The target is the YcgL domain-containing protein I596_163, from Xanthomonadales.

Target sequence: MDCFVYKSVRKNDTYIFLRDEEGFDVLPAPLAEQLGELAFVIALQLSPERKLAREDVNVVMRNLHEQGFHLQLPLPDDSFMMGPS

Starting antibody Fv, numbered sequentially along each chain: VH: EVQLVESGGGLIQPGGSLRLSCVVSGFTISRKSVSWIRQAPGKGLEWVSVIQARPNKEYADSVKGRFTISRDSSQNTLYLQMNSLRAEDTAVYYCARPGRYFDAWGQGTLVTVSS VL: DIQMTQSPSPLSASVGDRVTITCQASQDIDKFLNWYQQKPGKAPKLLIHDAKTLQAGVPSRFSGSGSGTDFTFTISSLQPEDIATYYCQQRITLPLTFGGGTKVEIK

In silico complex, binder last:
């Protein structure tokens, strides 16, 4: 399944994965307002075998299938985890 | 039917400025990304700039700081403000709706930068 | 930036010949490659997206294949109206980049 990754310009380290290229209408209005400007990052082809840096690909694919988007938020303790990661 | 019509090309001296327009019909310009793509005479295609639906603007390194993309949703029009023009900016400039993959293009407008 | 290298350029062939154009990306672009046709004095026209999917209304003699870094565009039986320059273009990330083009001529 294809997805299209966008980064919020306003909110640090915050990404939206979309099922449809520029399919922003699937975003709830409060979320779209919070994200503001979105910059295209990369197109991906997802499969159960695909490794994502931060997300379980199966969770992402389910969210894309069910609602058309997946929100990736910053991890709360990225600075504490930089050693083992 | 989707149509894109460029205008504003012409002959200009190096260091000059020019504003290109692209009037769009068949879709709302604020709902899709629209790009400027150029082609120097006898040369290949070069992507120049995009304005995205959630309005983010991106530029090729060769034009960054000199060119500004913008749109006017009330007139359904895309603009490219070109400043500090150089001889290497001489090209036919196309506006194109990527849709999925640049599936609609205008006819182009010629910009010639020459002393 | 992802560099796109096309070959051959130029290419001469006879009506009815099978024509093959290759495109090589400097890094893995998955399937995210498009093929365009440009006739003299005209804007480019999208023929194939995502390596192998034909646009609506494009004749079936046009086809595309490949993934990763190596891609092929084929005209199964060259027609006179196929005289044009053909471009590949990656869309995996910005900046969008095009191949240098392959001019196809009839002998």
């Amino acid at each position: 399944m294809d997805c299209f990754v966008y980064k919020s310009v306003r909110k640090n380290d915050t990404y939206i994965f979309l099922r449809d290229e520029e399919g922003f209408d699937v975003l709830p209005a409060p979320l779209a307002e919070q994200l503001g400007e979105l910059a295209f990052v990369i197109a991906l082809q997802l499969s159960p075998e695909r490794k994502l840096a931060r997300e379980d690909v199966n969770v992402v694919m389910r969210n894309l299938h069910e609602q058309g988007f997946h929100l990736q938020l910053p991890l709360p303790d990225d600075s504490f985890m930089m050693g083992p990661s | 039917e989707v149509q894109l019509v460029e205008s504003g090309g012409g002959l200009i001296q190096p260091g000059g400025s020019l504003r290109l327009s692209c009037v769009v019909s068949g879709f709302t310009i604020s709902r899709k990304s629209v790009s400027w793509i150029r082609q120097a005479p006898g040369k290949g295609l070069e992507w120049v700039s995009v304005i995205q639906a959630r309005p983010n603007k991106e530029y090729a390194d060769s034009v960054k700081g000199r060119f500004t993309i913008s749109r006017d949703s009330s007139q359904n029009t895309l603009y490219l403000q070109m400043n500090s023009l150089r001889a290497e900016d001489t090209a036919v400039y196309y506006c194109a709706r990527p849709g999925r993959y640049f599936d609609a293009w205008g006819q182009g407008t010629l910009v010639t930068v020459s002393s | 930036d992802i560099q796109m290298t096309q070959s051959p350029s130029p290419l001469s062939a006879s009506v009815g010949d099978r024509v093959t154009i290759t495109c090589q990306a400097s890094q893995d672009i998955d399937k995210f490659l498009n093929w365009y046709q440009q006739k003299p004095g005209k804007a480019p026209k999208l023929l194939i997206h995502d390596a192998k999917t034909l646009q609506a209304g494009v004749p079936s003699r046009f086809s595309g294949s490949g993934s990763g870094t190596d891609f092929t565009f084929t005209i199964s039986s060259l027609q006179p109206e196929d005289i044009a320059t053909y471009y590949c273009q990656q869309r995996i990330t910005l900046p969008l980049t095009f191949g240098g083009g392959t001019k196809v001529e009839i002998k």

Every structure and binding effect here, however plausible, is computed rather than measured.

VL F32 rests against target D2, A43 and L44, so what happens when F32L replaces its ring? The mutant is far inferior to the starting design, our first reference, by the score. No reliable pose emerges, which suggests that leucine cannot stand in for a broad aromatic surface.

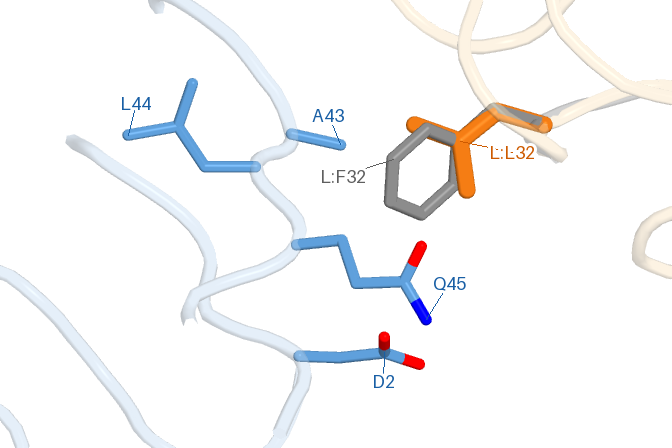
VL F32L overlaid on the earlier pose, with the old side chain gray, the new one orange, and target D2, A43, L44 and Q45 blue. Dashes in these pictures mark polar contacts in a single prediction; a bond that most other predictions lack is treated as absent in the text.

What about VL K31W, at a lysine that forms a salt bridge with target D2 and touches Q45? By the score, this is far inferior. The antibody cannot be placed with confidence, perhaps because tryptophan offers the aspartate no positive charge.

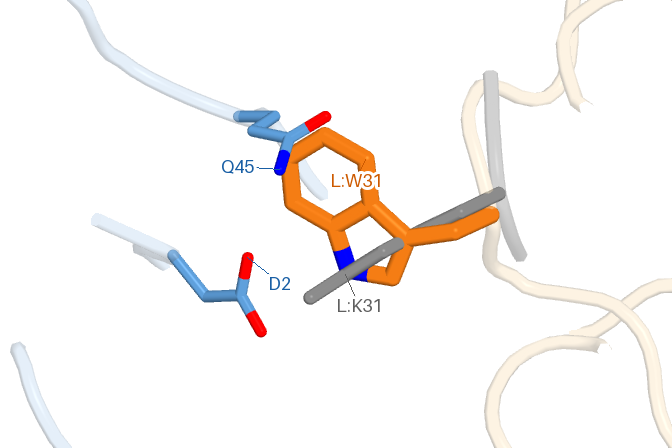
VL K31W overlaid on the earlier pose, beside target D2 and Q45.

Suppose VL F32W enlarges the ring that meets target D2, A43 and L44: what follows? The mutant is superior by the score and becomes the reference. Tryptophan keeps those contacts, adds target F4 and Q45, and hydrogen-bonds to the A43 backbone. Its wider ring and NH donor probably both help, and VL D50 no longer sits near the like charge of target D2.

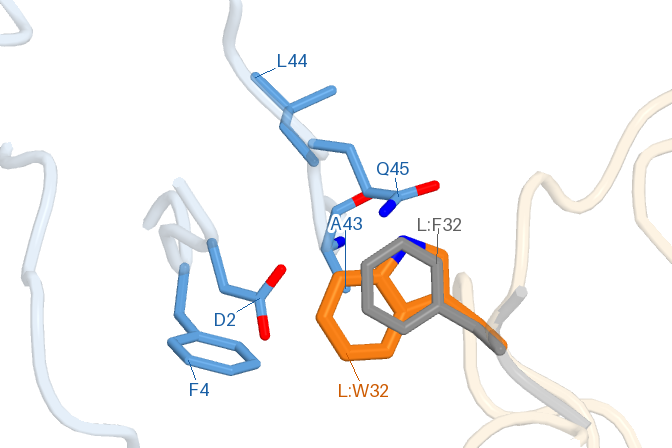
VL F32W with target D2, F4, A43, L44 and Q45.

VL R91 pairs with target E21, while VL L94 grazes target F40. How do R91A and L94I fare together? They are inferior by the score. Isoleucine settles against F40, but alanine only brushes target A43, so the lost salt bridge may outweigh the added packing.

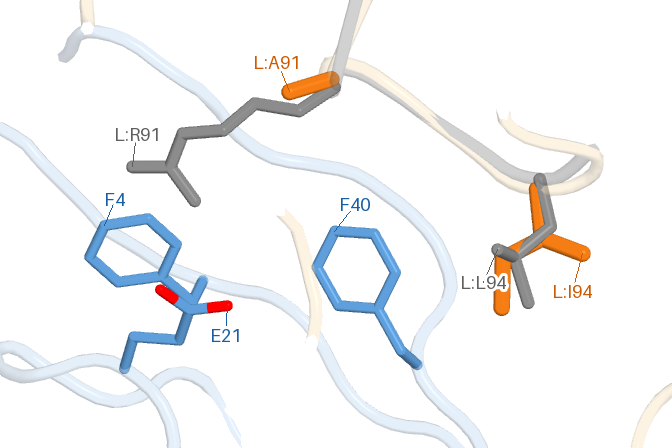
VL R91A and L94I with target F4, E21 and F40.

What if VL W32F restores the smaller ring at target D2, F4 and A43 to Q45, while VL T93M replaces a threonine bonded to the target V41 backbone? The result is far inferior by the score. Phenylalanine touches just A43 and L44, methionine lies against target I42, and VL D50 again nears D2. Losing two hydrogen bonds to the target backbone is a likely cause, though the cost cannot be divided between the mutations.

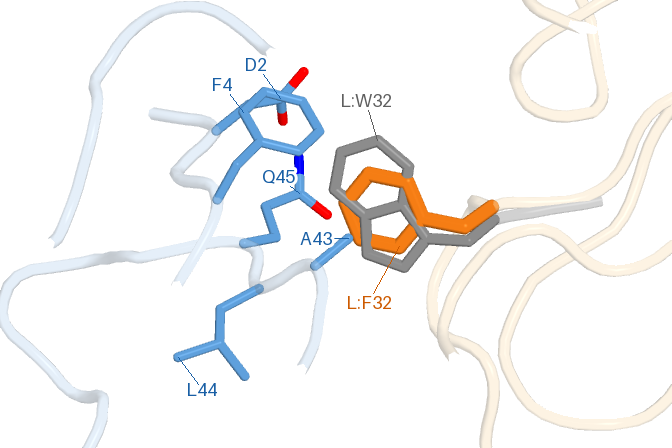
VL W32F with target D2, F4, A43, L44 and Q45.

VH N56 touches target A39, and VL R91 pairs with target E21. What do two lysines, N56K and R91K, do here? They make a mutant that is far inferior by the score. With no trustworthy pose, there are no contacts to tell us which mutation is responsible.

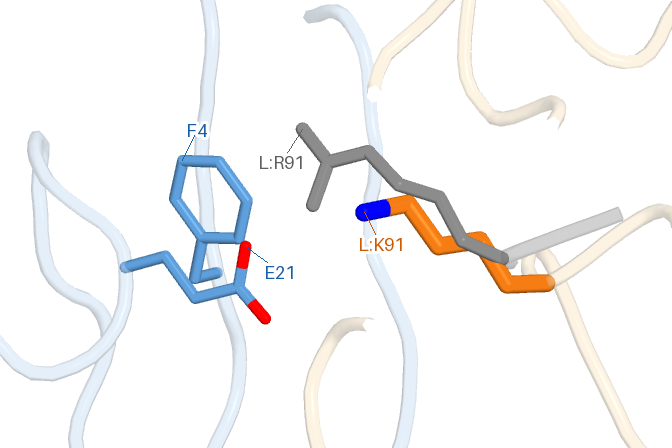
VL R91K with target F4 and E21.

How about VH A53V and N56Y, enlarging residues that touch target F24 and A39, respectively? This pair is superior by the score, and both mutations pass into the reference. The old contacts remain, with valine adding target E22 and tyrosine target V9; VH Q52 also meets A39, and VL L94 closes on target F40. Broader packing plausibly explains the gain, but neither mutation can claim it alone.

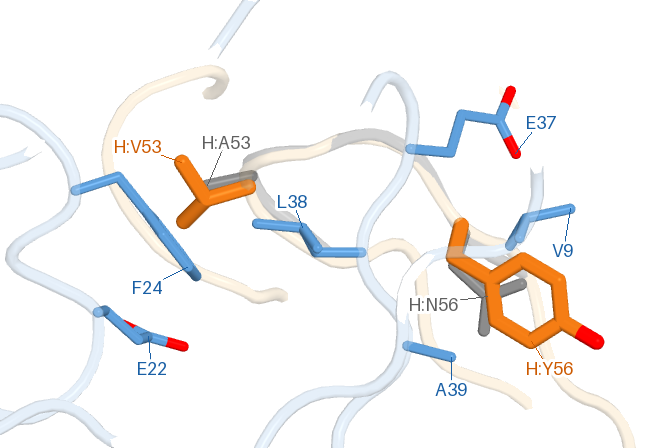
VH A53V and N56Y with target V9, E22, F24, E37, L38 and A39.

VH S33 hydrogen-bonds to target E22. VH R54 lies along target F24, A32, E37 and L38, bonding to the backbones of A32, G36 and L38. Where do S33H and R54K leave us? About level with the reference by the score, so neither is kept. Histidine trades one E22 bond for a bond to target Y6, and VH K32 and R97 gain salt bridges to E22. Lysine loses the A32 and G36 bonds. The changes may cancel, or each may matter little.

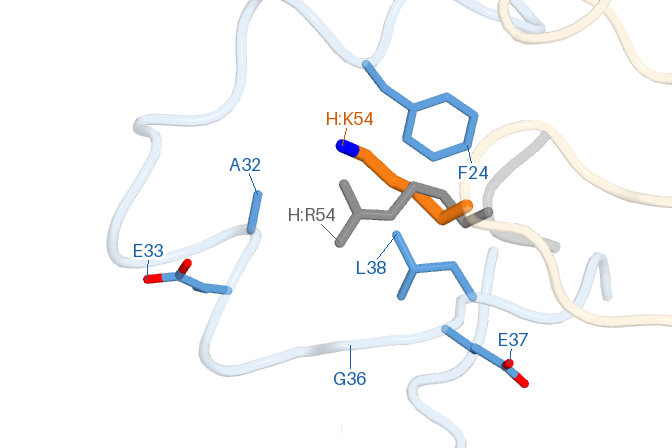
VH R54K with target F24, A32, E33, G36, E37 and L38.

And if the serine bonded to target E22 changes alone, as VH S33Y? By the score, the mutant is inferior. Tyrosine keeps the backbone bond to E22 and bonds to target Y6, while VH R97 pairs with E22. These contacts resemble those seen with histidine and do not readily explain the decline.

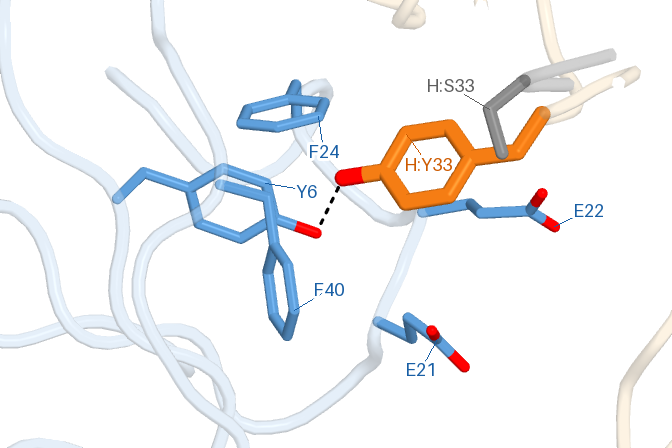
VH S33Y with target Y6, E21, E22, F24 and F40.

VL D30 forms a salt bridge with target R50, and VL L94 leans on target F40. What comes of D30S with L94Y? The mutant is superior by the score and takes over as the reference. Serine gives up the bridge for a hydrogen bond to target Q45, and tyrosine stays against F40. Either the new bond or the meeting of two aromatic rings could account for the gain.

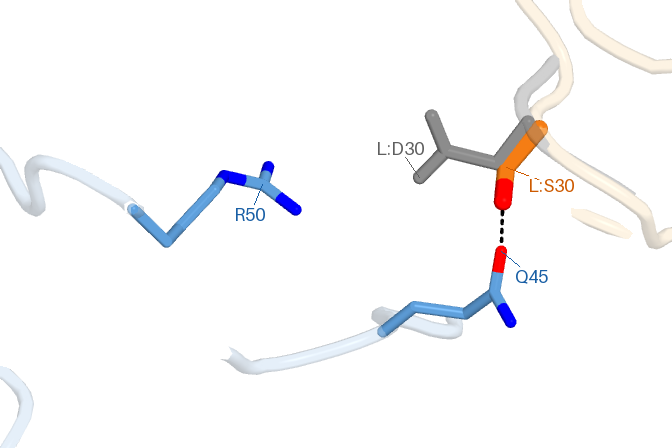
VL D30S with target Q45 and R50.

VH Q52 touches target F40 and bonds to its backbone, while VL I92 touches target I42 and bonds backbone to backbone with A43. What should we expect from Q52V with I92L? The pair proves far inferior by the score. Leucine preserves the isoleucine's contacts, but valine leaves F40 and merely skims target E22 and L38, and VL W32 loses its A43 bond. Removing the glutamine looks the likelier cause.

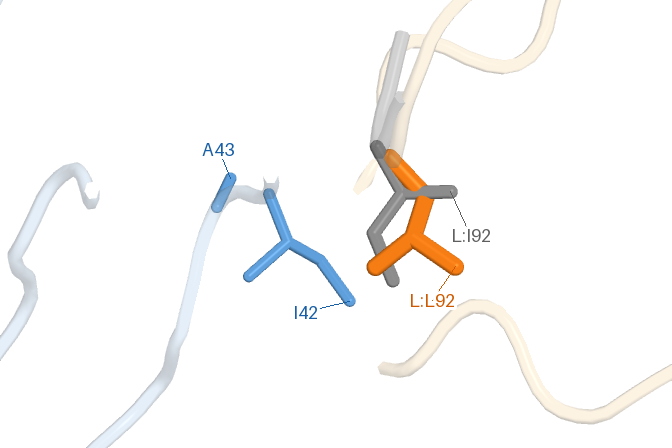
VL I92L with target I42 and A43.

Does it matter if VL I92G strips away the side chain lying on target I42? It does: the mutant is inferior by the score. The backbone bond to target A43 survives, but the I42 contact goes, as does the bond from VL S30 to target Q45. Hydrophobic packing here seems to add something beyond the backbone pairing.

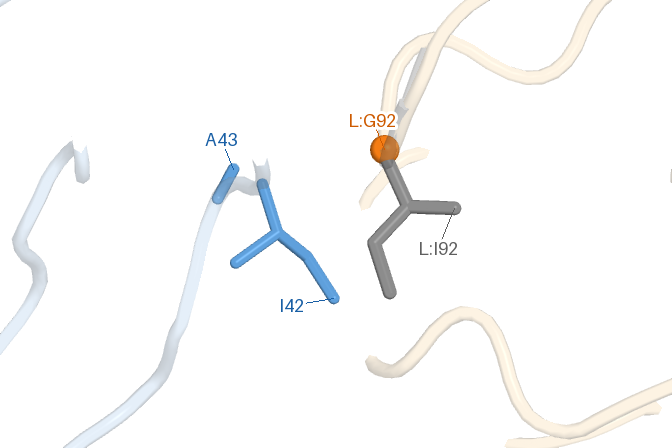
VL I92G with target I42 and A43.

VH V53 touches target E22 and F24, and VL S30 bonds to target Q45. How does V53I with S30R compare? It is inferior by the score. Isoleucine keeps the same partners, whereas arginine drops the Q45 bond and approaches target R50. VL W32 also loses its bond to target A43 and its contact with L44. Repulsion between the arginines is a reasonable, if unproven, explanation.

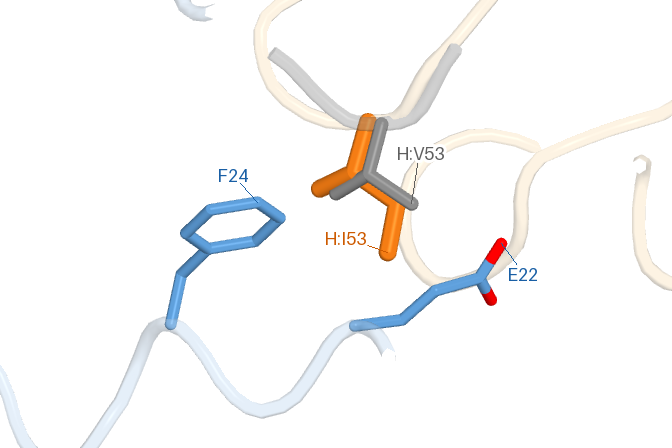
VH V53I with target E22 and F24.

What if VH R54K, at the arginine bonded to target A32, G36 and L38, accompanies VH R100K, at one that scarcely reaches target F4 and E21? The mutant is roughly equal by the score, and the reference stands. VH K54 again loses the A32 and G36 bonds, while VH K100 gains a salt bridge to E21 and contact with target F40, possibly in compensation.

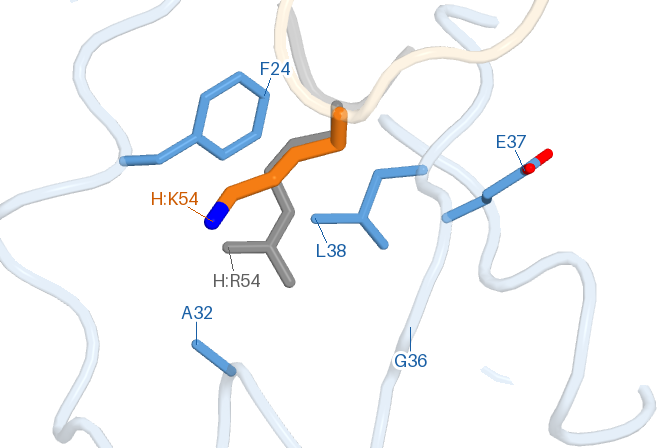
VH R54K with target F24, A32, G36, E37 and L38.

VH K32 grazes target E22, and VH Y56 covers target V9 and A39. Which way do K32N and Y56M take the design? It comes out inferior by the score. Asparagine still only grazes E22, and methionine adds target E37 and L38, but VH Q52 stops packing against target F40. That loss, or the missing ring, may matter more than the extra neighbours.

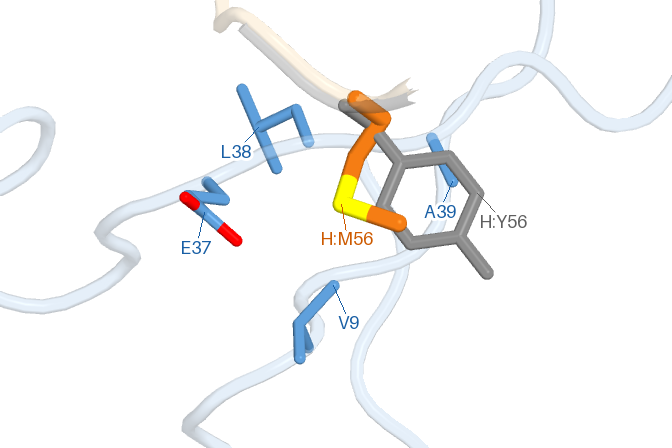
VH Y56M with target V9, E37, L38 and A39.

What happens when VH K32R, at the fringe of target E22, joins VL W32E, at the ring spanning target D2, F4 and A43 to Q45? By the score, the mutant is far inferior. No dependable pose is found. Glutamate is the likelier culprit, since it removes the ring and would put a negative charge beside D2.

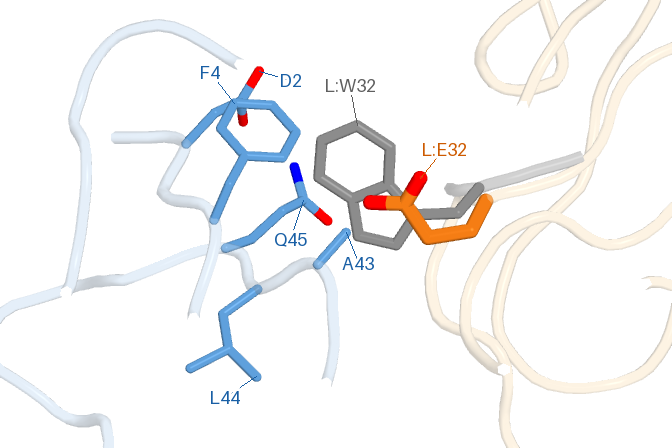
VL W32E overlaid on the earlier pose, with target D2, F4, A43, L44 and Q45.

The best design carries VH A53V and N56Y with VL D30S, F32W and L94Y. It is far superior to the start by the score, and its interface is predicted with confidence.

Final sequence: VH: EVQLVESGGGLIQPGGSLRLSCVVSGFTISRKSVSWIRQAPGKGLEWVSVIQVRPYKEYADSVKGRFTISRDSSQNTLYLQMNSLRAEDTAVYYCARPGRYFDAWGQGTLVTVSS VL: DIQMTQSPSPLSASVGDRVTITCQASQDISKWLNWYQQKPGKAPKLLIHDAKTLQAGVPSRFSGSGSGTDFTFTISSLQPEDIATYYCQQRITYPLTFGGGTKVEIK

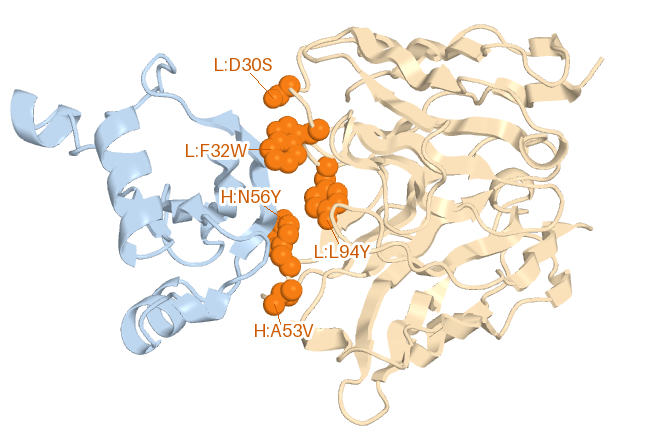
The final complex, with the target pale blue, the antibody pale orange and the side chains that differ from the start as orange spheres.

What, then, does this target want? The predictions favor hydrogen bonds to its strand backbone from L38 to A43, supplied by VH R54 and Q52 and VL W32, I92 and T93, with nonpolar packing around them. The clearest preferences are tryptophan at VL 32 and a hydrophobic side chain at VL 92. Valine at VH 53, tyrosines at VH 56 and VL 94, and serine at VL 30 are favored too, though only as tested in pairs.

The predictions also favor keeping VL K31 and R91 opposite target D2 and E21, and serine rather than tyrosine at VH 33. VH R31 pairs with target D25 but is untested. The changes to avoid appear to be losing the ring at VL 32, removing those salt bridges, placing positive charge near target R50, and swapping the polar VH Q52 or VL T93 for nonpolar residues.